# Fitting a minibinder to a helical patch on a sugar transporter subunit

How do you cover a greasy patch of protein when polar and charged groups crowd around it? This site, on the PTS lactose/cellobiose transporter subunit IIA from Erysipelotrichales, mixes methionine, isoleucine and leucine with histidine, lysine and glutamate. A binder has to bury the hydrocarbon while leaving polar groups either a partner or access to water.

Target sequence: METYNDRKTEMIHASMQMISHCGEADKRIHEALKKANQDNFTGIEGLLKEAKEFLNQAHLAQSHIIQTSIEQEEEITLLLFHHAQDIYMTKNTELITAEHLVNLYKKICAVKEACLR

Starting minibinder, 74 residues: MSEFVRQLMQALSDNPDASFDEILESIEQAAEETELGQRERRLVEMGKEVVEVGKEEGDAALARNVIMQILKSQ

Here is the predicted structure of the unmutated complex.
């Protein structure tokens, strides 16, 4: 029989996984932006794809916690989980923004090349 | 950024291979050496929860990394 303390421990672990996955996504997002700022677009699509895959893993962990809460008819009051959600939402927005910024860097680079010709 | 967050981030950064006891000591030392508001007291609580579950998983690096990510989000 699963107790409240067992469920709380499982939620903490899942929240830690969410935060960890978000950290791995963050590393790739920032590396991609750093490379784009230097007009180096090699490997950027791979980095952003990896970041998205990490955020998908964080999303799955979040969805599992939420589904368990619905099945148990319990509100989620764990502060760590709500903090993990905030981090996830922030990193998801950063990824979307980074995709747009990379495209902007590419356009700037193309204009500079056209002007030199 | 509060002084608690700055001190704890520095301590964890200086000790990337910290054991569970060292991570807990860093949290407690930062809490003793700085003035804690309500937000910082909640960070102490979250950090201790992370260490406790990290001990059950046998993964001090995960616990440290998660705490660092929480602090960076402040």

The binder meets this mostly helical surface with its helices 3 and 4. In each round, a script mutates the best design so far, and the result is compared with that design. All structures and binding effects here are computed estimates, which only experiments could confirm.

## 1. What does V66A do on helix 4?

Prediction: Binding is greatly reduced. Alanine still touches the target's Met16 and Ile19, as valine does, but with two fewer carbons it probably fills the space poorly. Farther along the helix, binder Ser73 also loses its hydrogen bond to target His83. Val66 stays.

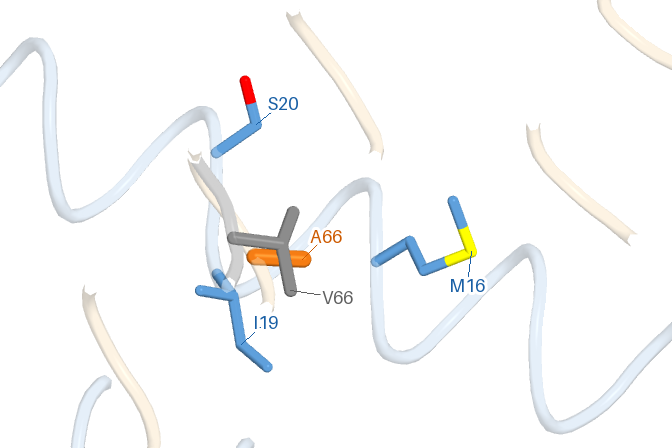
V66A beside target Met16, Ile19 and Ser20, with the old side chain in gray, the new one in orange and target residues in blue. These views use one predicted model apiece and draw its polar contacts as dashes; the text counts only contacts that most of the models share.

## 2. How does E49D fare on helix 3?

Prediction: This is a better predicted binder. Aspartate keeps glutamate's salt bridge to target Lys8 and its contact with Ile12. A shorter side chain may give up less freedom on binding, though the contacts themselves show no reason for the gain. E49D is carried forward.

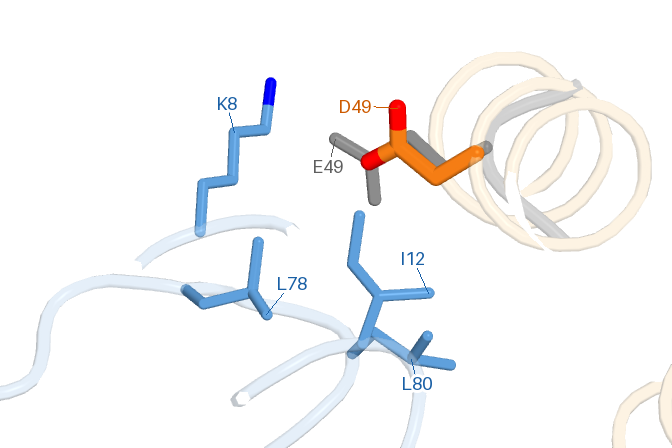
E49D with target Lys8, Ile12, Leu78 and Leu80.

## 3. Does R42K make a difference?

Prediction: Binding is essentially unchanged. Arginine and lysine both lie against target Leu79 from helix 3. Each carries its positive charge on a hydrocarbon stalk, and either stalk seems adequate beside a leucine. The design keeps Arg42.

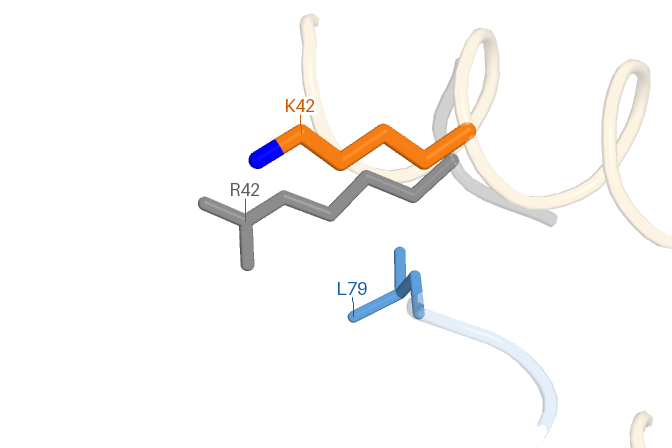
R42K next to target Leu79.

## 4. What comes of E57R+S73T?

Prediction: There is no clear gain or loss. On helix 3, Arg57 retains glutamate's packing and hydrogen bond with target His13 and adds a salt bridge to Glu10, while binder Val53 picks up target Thr9. On helix 4, Thr73 behaves like serine, hydrogen bonding to target His83 and touching Ile87. The added contacts bring no net benefit, and the two mutations' effects cannot be separated. Neither is kept.

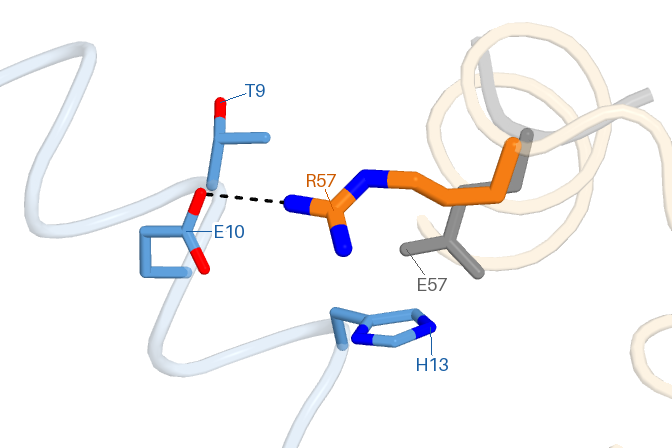
E57R with target Thr9, Glu10 and His13.

## 5. How does helix 4 respond to Q69R+I70Q?

Prediction: The pair brings a large predicted loss. Both original residues rest against target Ile19, and neither replacement does. Gln70 still touches target His83, and Arg69 makes a backbone hydrogen bond with that histidine but sits near the like charge of target Lys91. Binder Ser73 also lets go of target His83 and Ile87. Lost packing and repulsion may both contribute, and both mutations are dropped.

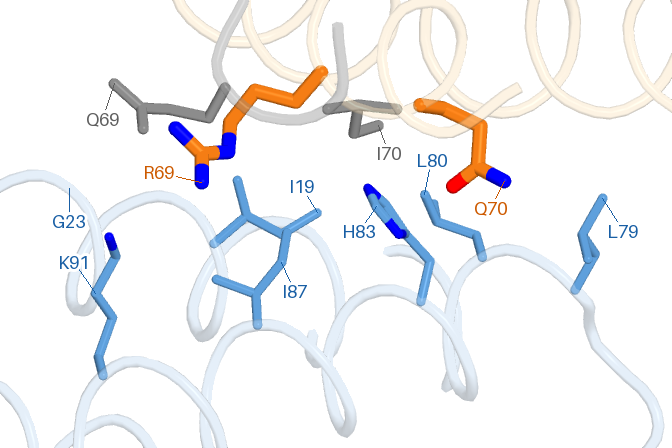
Q69R+I70Q amid target residues including Ile19, His83, Ile87 and Lys91.

## 6. What about E57K on its own?

Prediction: Binding is improved. Lys57 gives up the hydrogen bond to target His13, still leans on that residue, and forms a salt bridge with Glu10. Binder Val53 also gains contact with target Thr9. A positive charge near Glu10 plausibly helps, but arginine makes the same bridge in round 4 without a gain, so side-chain shape or the accompanying S73T may matter. E57K joins E49D in the best design so far.

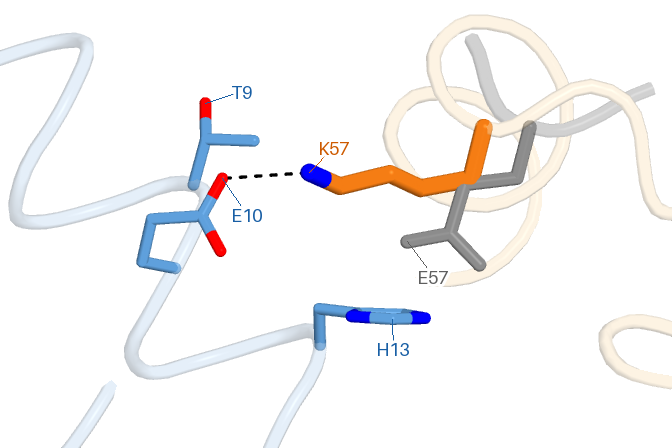
E57K with target Thr9, Glu10 and His13.

## 7. Does E56M change the picture?

Prediction: Binding stays about level. Glutamate at this helix 3 position only grazes target Thr9, whereas methionine settles against it. Extra contact at the edge of the site apparently counts for little, and Glu56 remains.

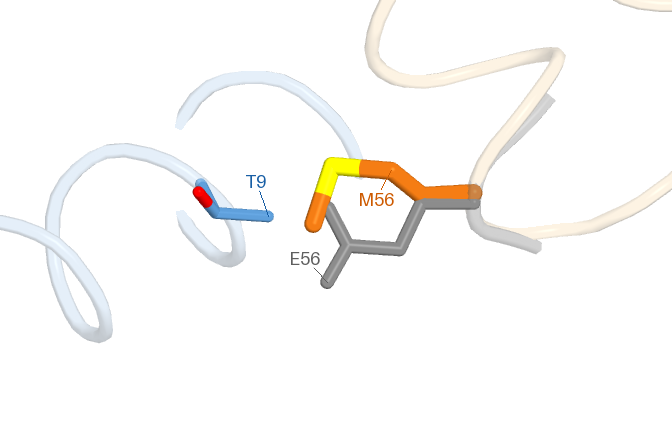
E56M beside target Thr9.

## 8. What does Q10E do on helix 1?

Prediction: The variant is neither a better nor a poorer predicted binder. Neither glutamine nor glutamate makes lasting contact with the target from here, which fits the indifference to an added charge. The binder keeps Gln10.

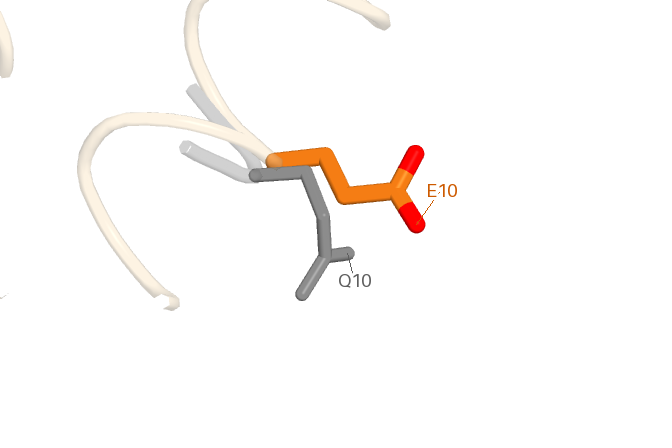
Q10E, with no target residue near enough to draw.

## 9. How does the site receive D49F?

Prediction: Binding is sharply reduced. In the best design so far, Asp49 touches target Ile12, although its earlier salt bridge no longer appears. Phenylalanine leaves Ile12 for target Lys8 and Ile76, and binder Glu45 and Met46 also meet Ile76. This suggests that the bulky ring nudges helix 3 into a less suitable position, despite the new contacts. Asp49 stays.

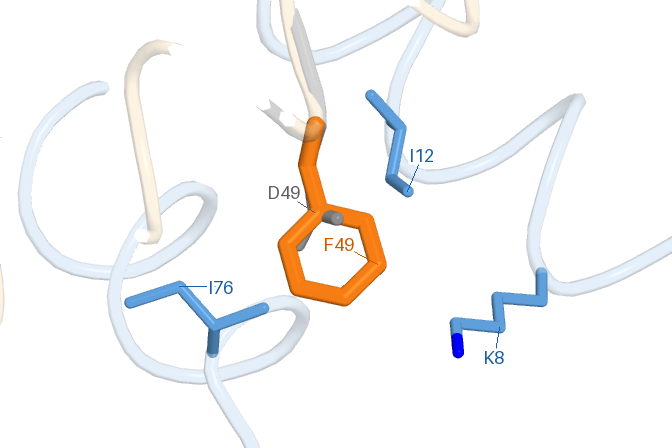
D49F with target Lys8, Ile12 and Ile76.

## 10. What follows from V53D+A63V?

Prediction: The result is a far poorer predicted binder. Val53 on helix 3 nestles among target Thr9, Ile12, His13 and Met16. Aspartate keeps only Ile12 and Met16, and the bridge from binder Lys57 to target Glu10 disappears. Position 63 on helix 4 just brushes Met16 as either residue. A charge pressed against hydrocarbon is the likelier culprit, though the pair cannot prove it. Both are discarded.

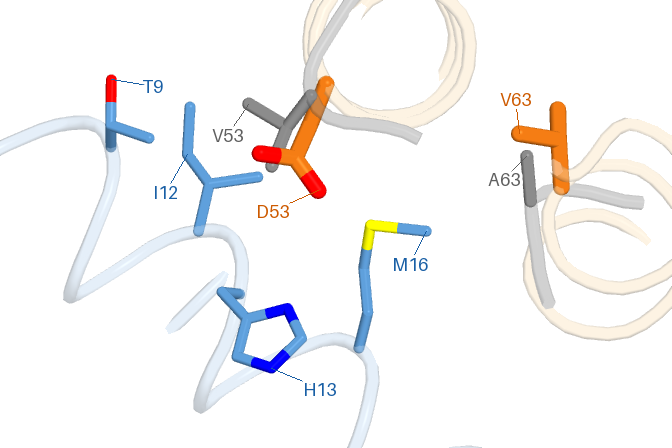
V53D+A63V with target Thr9, Ile12, His13 and Met16.

## 11. What is the effect of V50I?

Prediction: Binding is effectively unchanged. Isoleucine preserves this helix 3 position's contact with target Met16 and also reaches Leu80. There seems to be room for another carbon but no reward for it, so Val50 is retained.

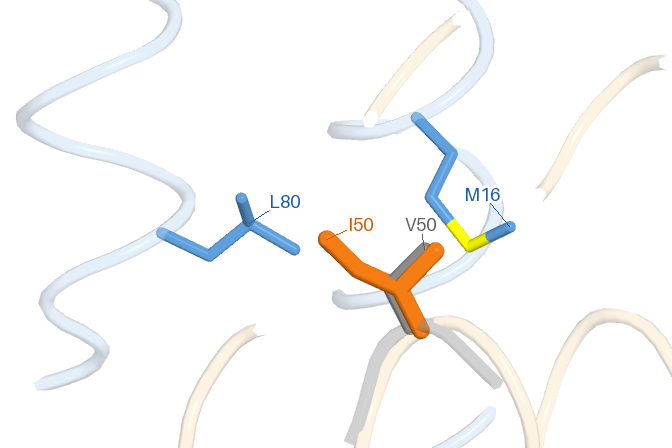
V50I beside target Met16 and Leu80.

## 12. Where does V53Y lead?

Prediction: It leads to a large predicted loss. Tyrosine touches target Ile12, His13 and Met16 but misses Thr9. Binder Lys57 parts from target Glu10 and His13, and binder Gln69 from target Ile19. The ring is probably too big for valine's niche and disturbs the fit of both helices. Val53 stays.

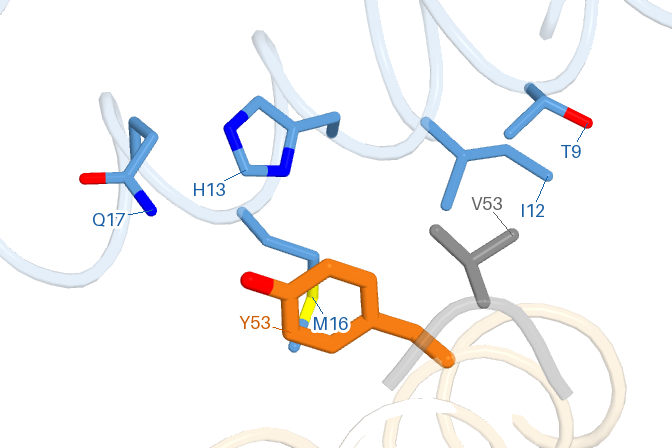
V53Y among target Thr9, Ile12, His13, Met16 and Gln17.

## 13. What happens with V66D?

Prediction: Binding is greatly reduced. Aspartate holds on to target Met16 but loses Ile19, and the binder shifts. Its Val50 leaves Met16, and its Val53 leaves both His13 and Met16. Binder Asp49 and Glu52 gain salt bridges to target Lys8, and binder Glu45 meets target Leu79, but these do not compensate. Together with round 1, this suggests that position 66 needs some nonpolar bulk. V66D is set aside.

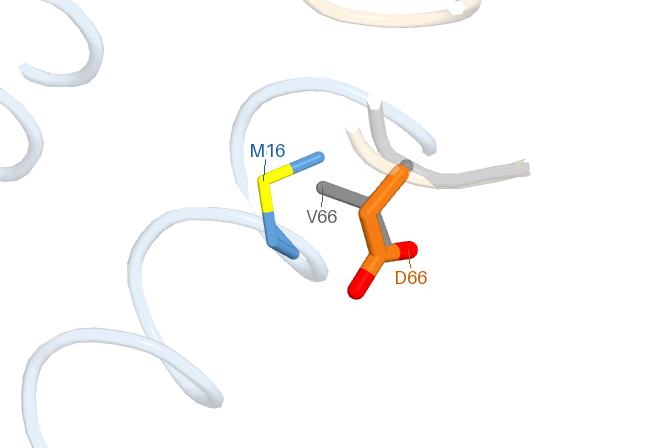
V66D near target Met16, with the old binder overlaid on the new pose.

## 14. How does M46R play out on helix 3?

Prediction: This is a poorer predicted binder. Methionine lies against target Leu80, while arginine loses that contact and only skims Leu79 and His83. A flexible nonpolar chain probably suits these leucines better than one whose charged tip seeks water. Met46 is kept.

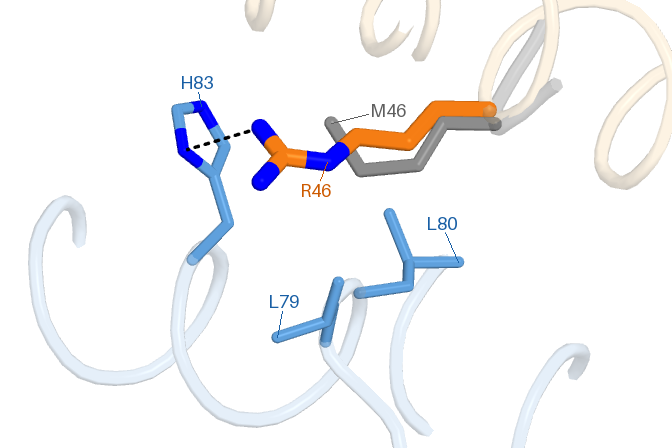
M46R with target Leu79, Leu80 and His83.

## 15. Does S73N matter at the end of helix 4?

Prediction: Binding is about the same. Asparagine still touches target Ile87 but lacks serine's hydrogen bond to His83, and binder Ile70 loses contact with that histidine too. The hydrogen bond therefore looks dispensable, and its loss alone is unlikely to explain rounds 1 and 5. Ser73 remains.

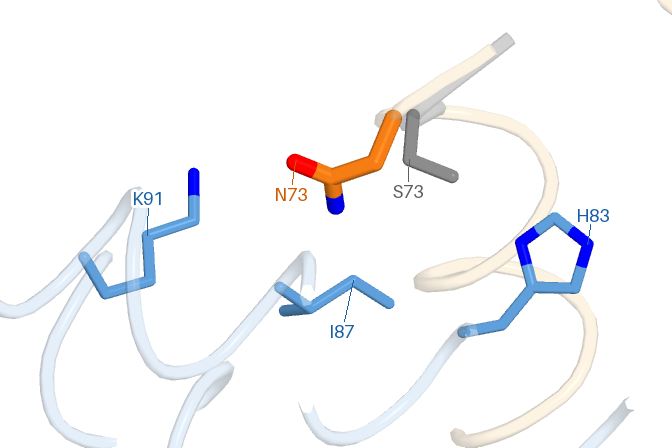
S73N with target His83, Ile87 and Lys91.

## 16. What does F20V+E35G bring?

Prediction: The pair gives a predicted gain. Binder position 20 lies in helix 2 and position 35 in a loop, and neither has a stable contact with the target before or after. The contacts do not explain this result. A smaller side chain or a more flexible loop might change how the binder's helices settle, but neither mutation can be credited alone. Both are carried forward.

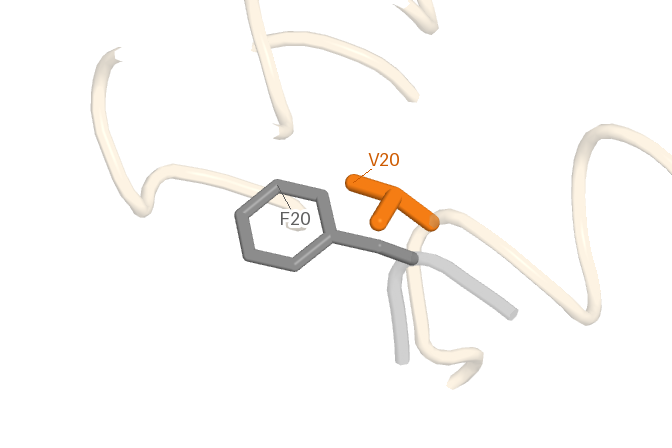
F20V, with no target residue close enough to show.

## 17. How does D49E+L62I compare?

Prediction: Binding is reduced. Position 49 touches target Ile12 with either acid. On helix 4, Leu62 rests on target Met16, whereas isoleucine, which branches closer to the backbone, makes only glancing contact with Met16 and Gln17. Reversing the mutation from round 2 could be responsible, as could the looser packing. Neither change is adopted.

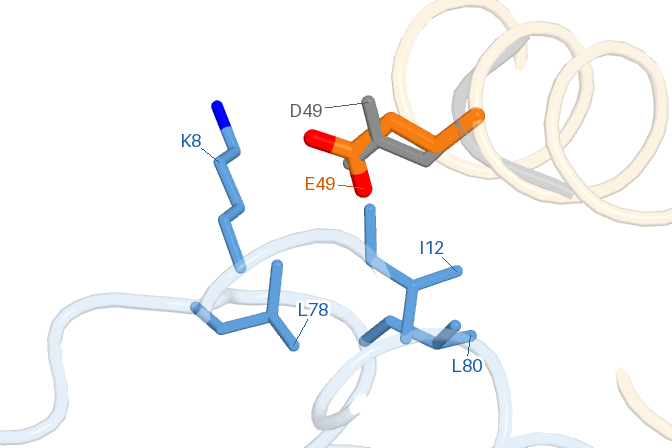
D49E with target Lys8, Ile12, Leu78 and Leu80.

## 18. What do the two tyrosines of V53Y+S73Y do?

Prediction: They make a far poorer predicted binder. Tyr73 keeps target Ile87 and trades the hydrogen bond with His83 for packing and a hydrogen bond with Lys91. Tyr53 again misses target Thr9, and binder Lys57 again loses target Glu10 and His13. Given round 12, V53Y could account for the loss, leaving the effect of S73Y unknown. Both are dropped.

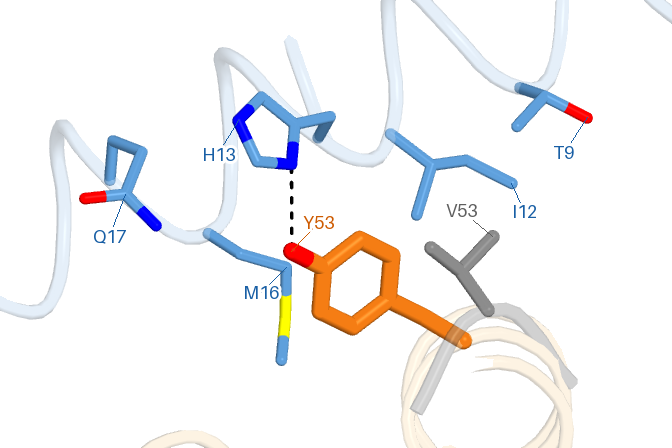
V53Y with target Thr9, Ile12, His13, Met16 and Gln17.

## 19. How does V66I fare?

Prediction: There is a predicted loss, though a milder one than with alanine or aspartate. Isoleucine keeps target Met16 and Ile19 and reaches Ser20, while binder Ser73 slips off target Ile87. The extra carbon may lift helix 4 a little. Val66 stays.

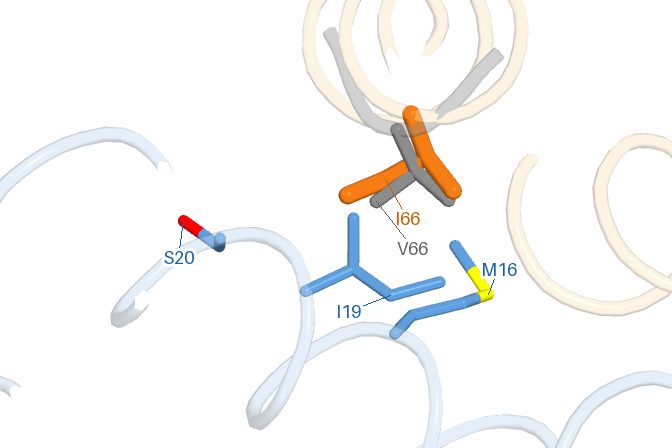
V66I beside target Met16, Ile19 and Ser20.

## The final design

The best design overall carries F20V+E35G+E49D+E57K. It is a far better predicted binder than the starting design, and its interface is modelled with confidence.

Final sequence: MSEFVRQLMQALSDNPDASVDEILESIEQAAEETGLGQRERRLVEMGKDVVEVGKEKGDAALARNVIMQILKSQ

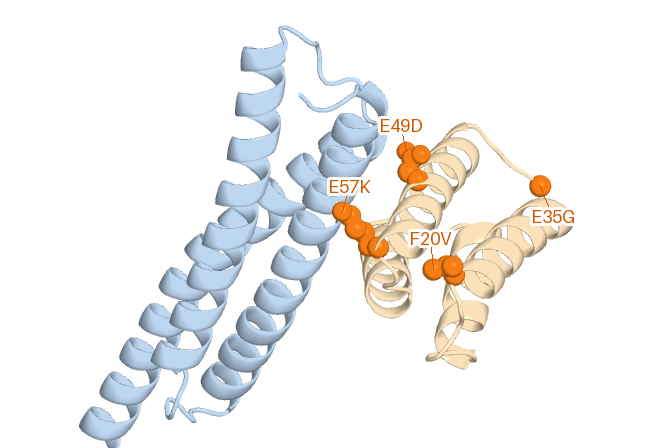
The final complex, with the target in pale blue, the binder in pale orange and side chains that differ from the start as orange spheres.

## What this target wants from a binder

The predictions favor closely fitted nonpolar side chains over the target's Ile12, Met16 and Ile19. Binder Val53 and Val66 are the clearest cases: valine beats tyrosine at 53, and beats alanine, aspartate and isoleucine at 66. Binder Met46 covers target Leu79, Leu80 and His83 and is preferred to arginine, while position 50 accepts valine or isoleucine. Binder Leu62 adds packing on Met16, as Gln69 and Ile70 do on Ile19. These look worth keeping, although they are tested only in paired mutations.

At the rim, the predictions favor a short acid, aspartate, at binder position 49, and a lysine at 57 within reach of target Glu10. Position 42 takes arginine or lysine, and position 73 tolerates other small polar residues. Away from the interface, Val20 and Gly35 are favored as a pair, for reasons that remain unclear.

The changes to avoid, by these predictions, are aromatic rings at binder positions 49 and 53, charges on the nonpolar patch, and probably a positive charge beside target Lys91. New contacts alone do not ensure a predicted gain, especially when they come at the expense of the fit around the target's Ile12, Met16 and Ile19.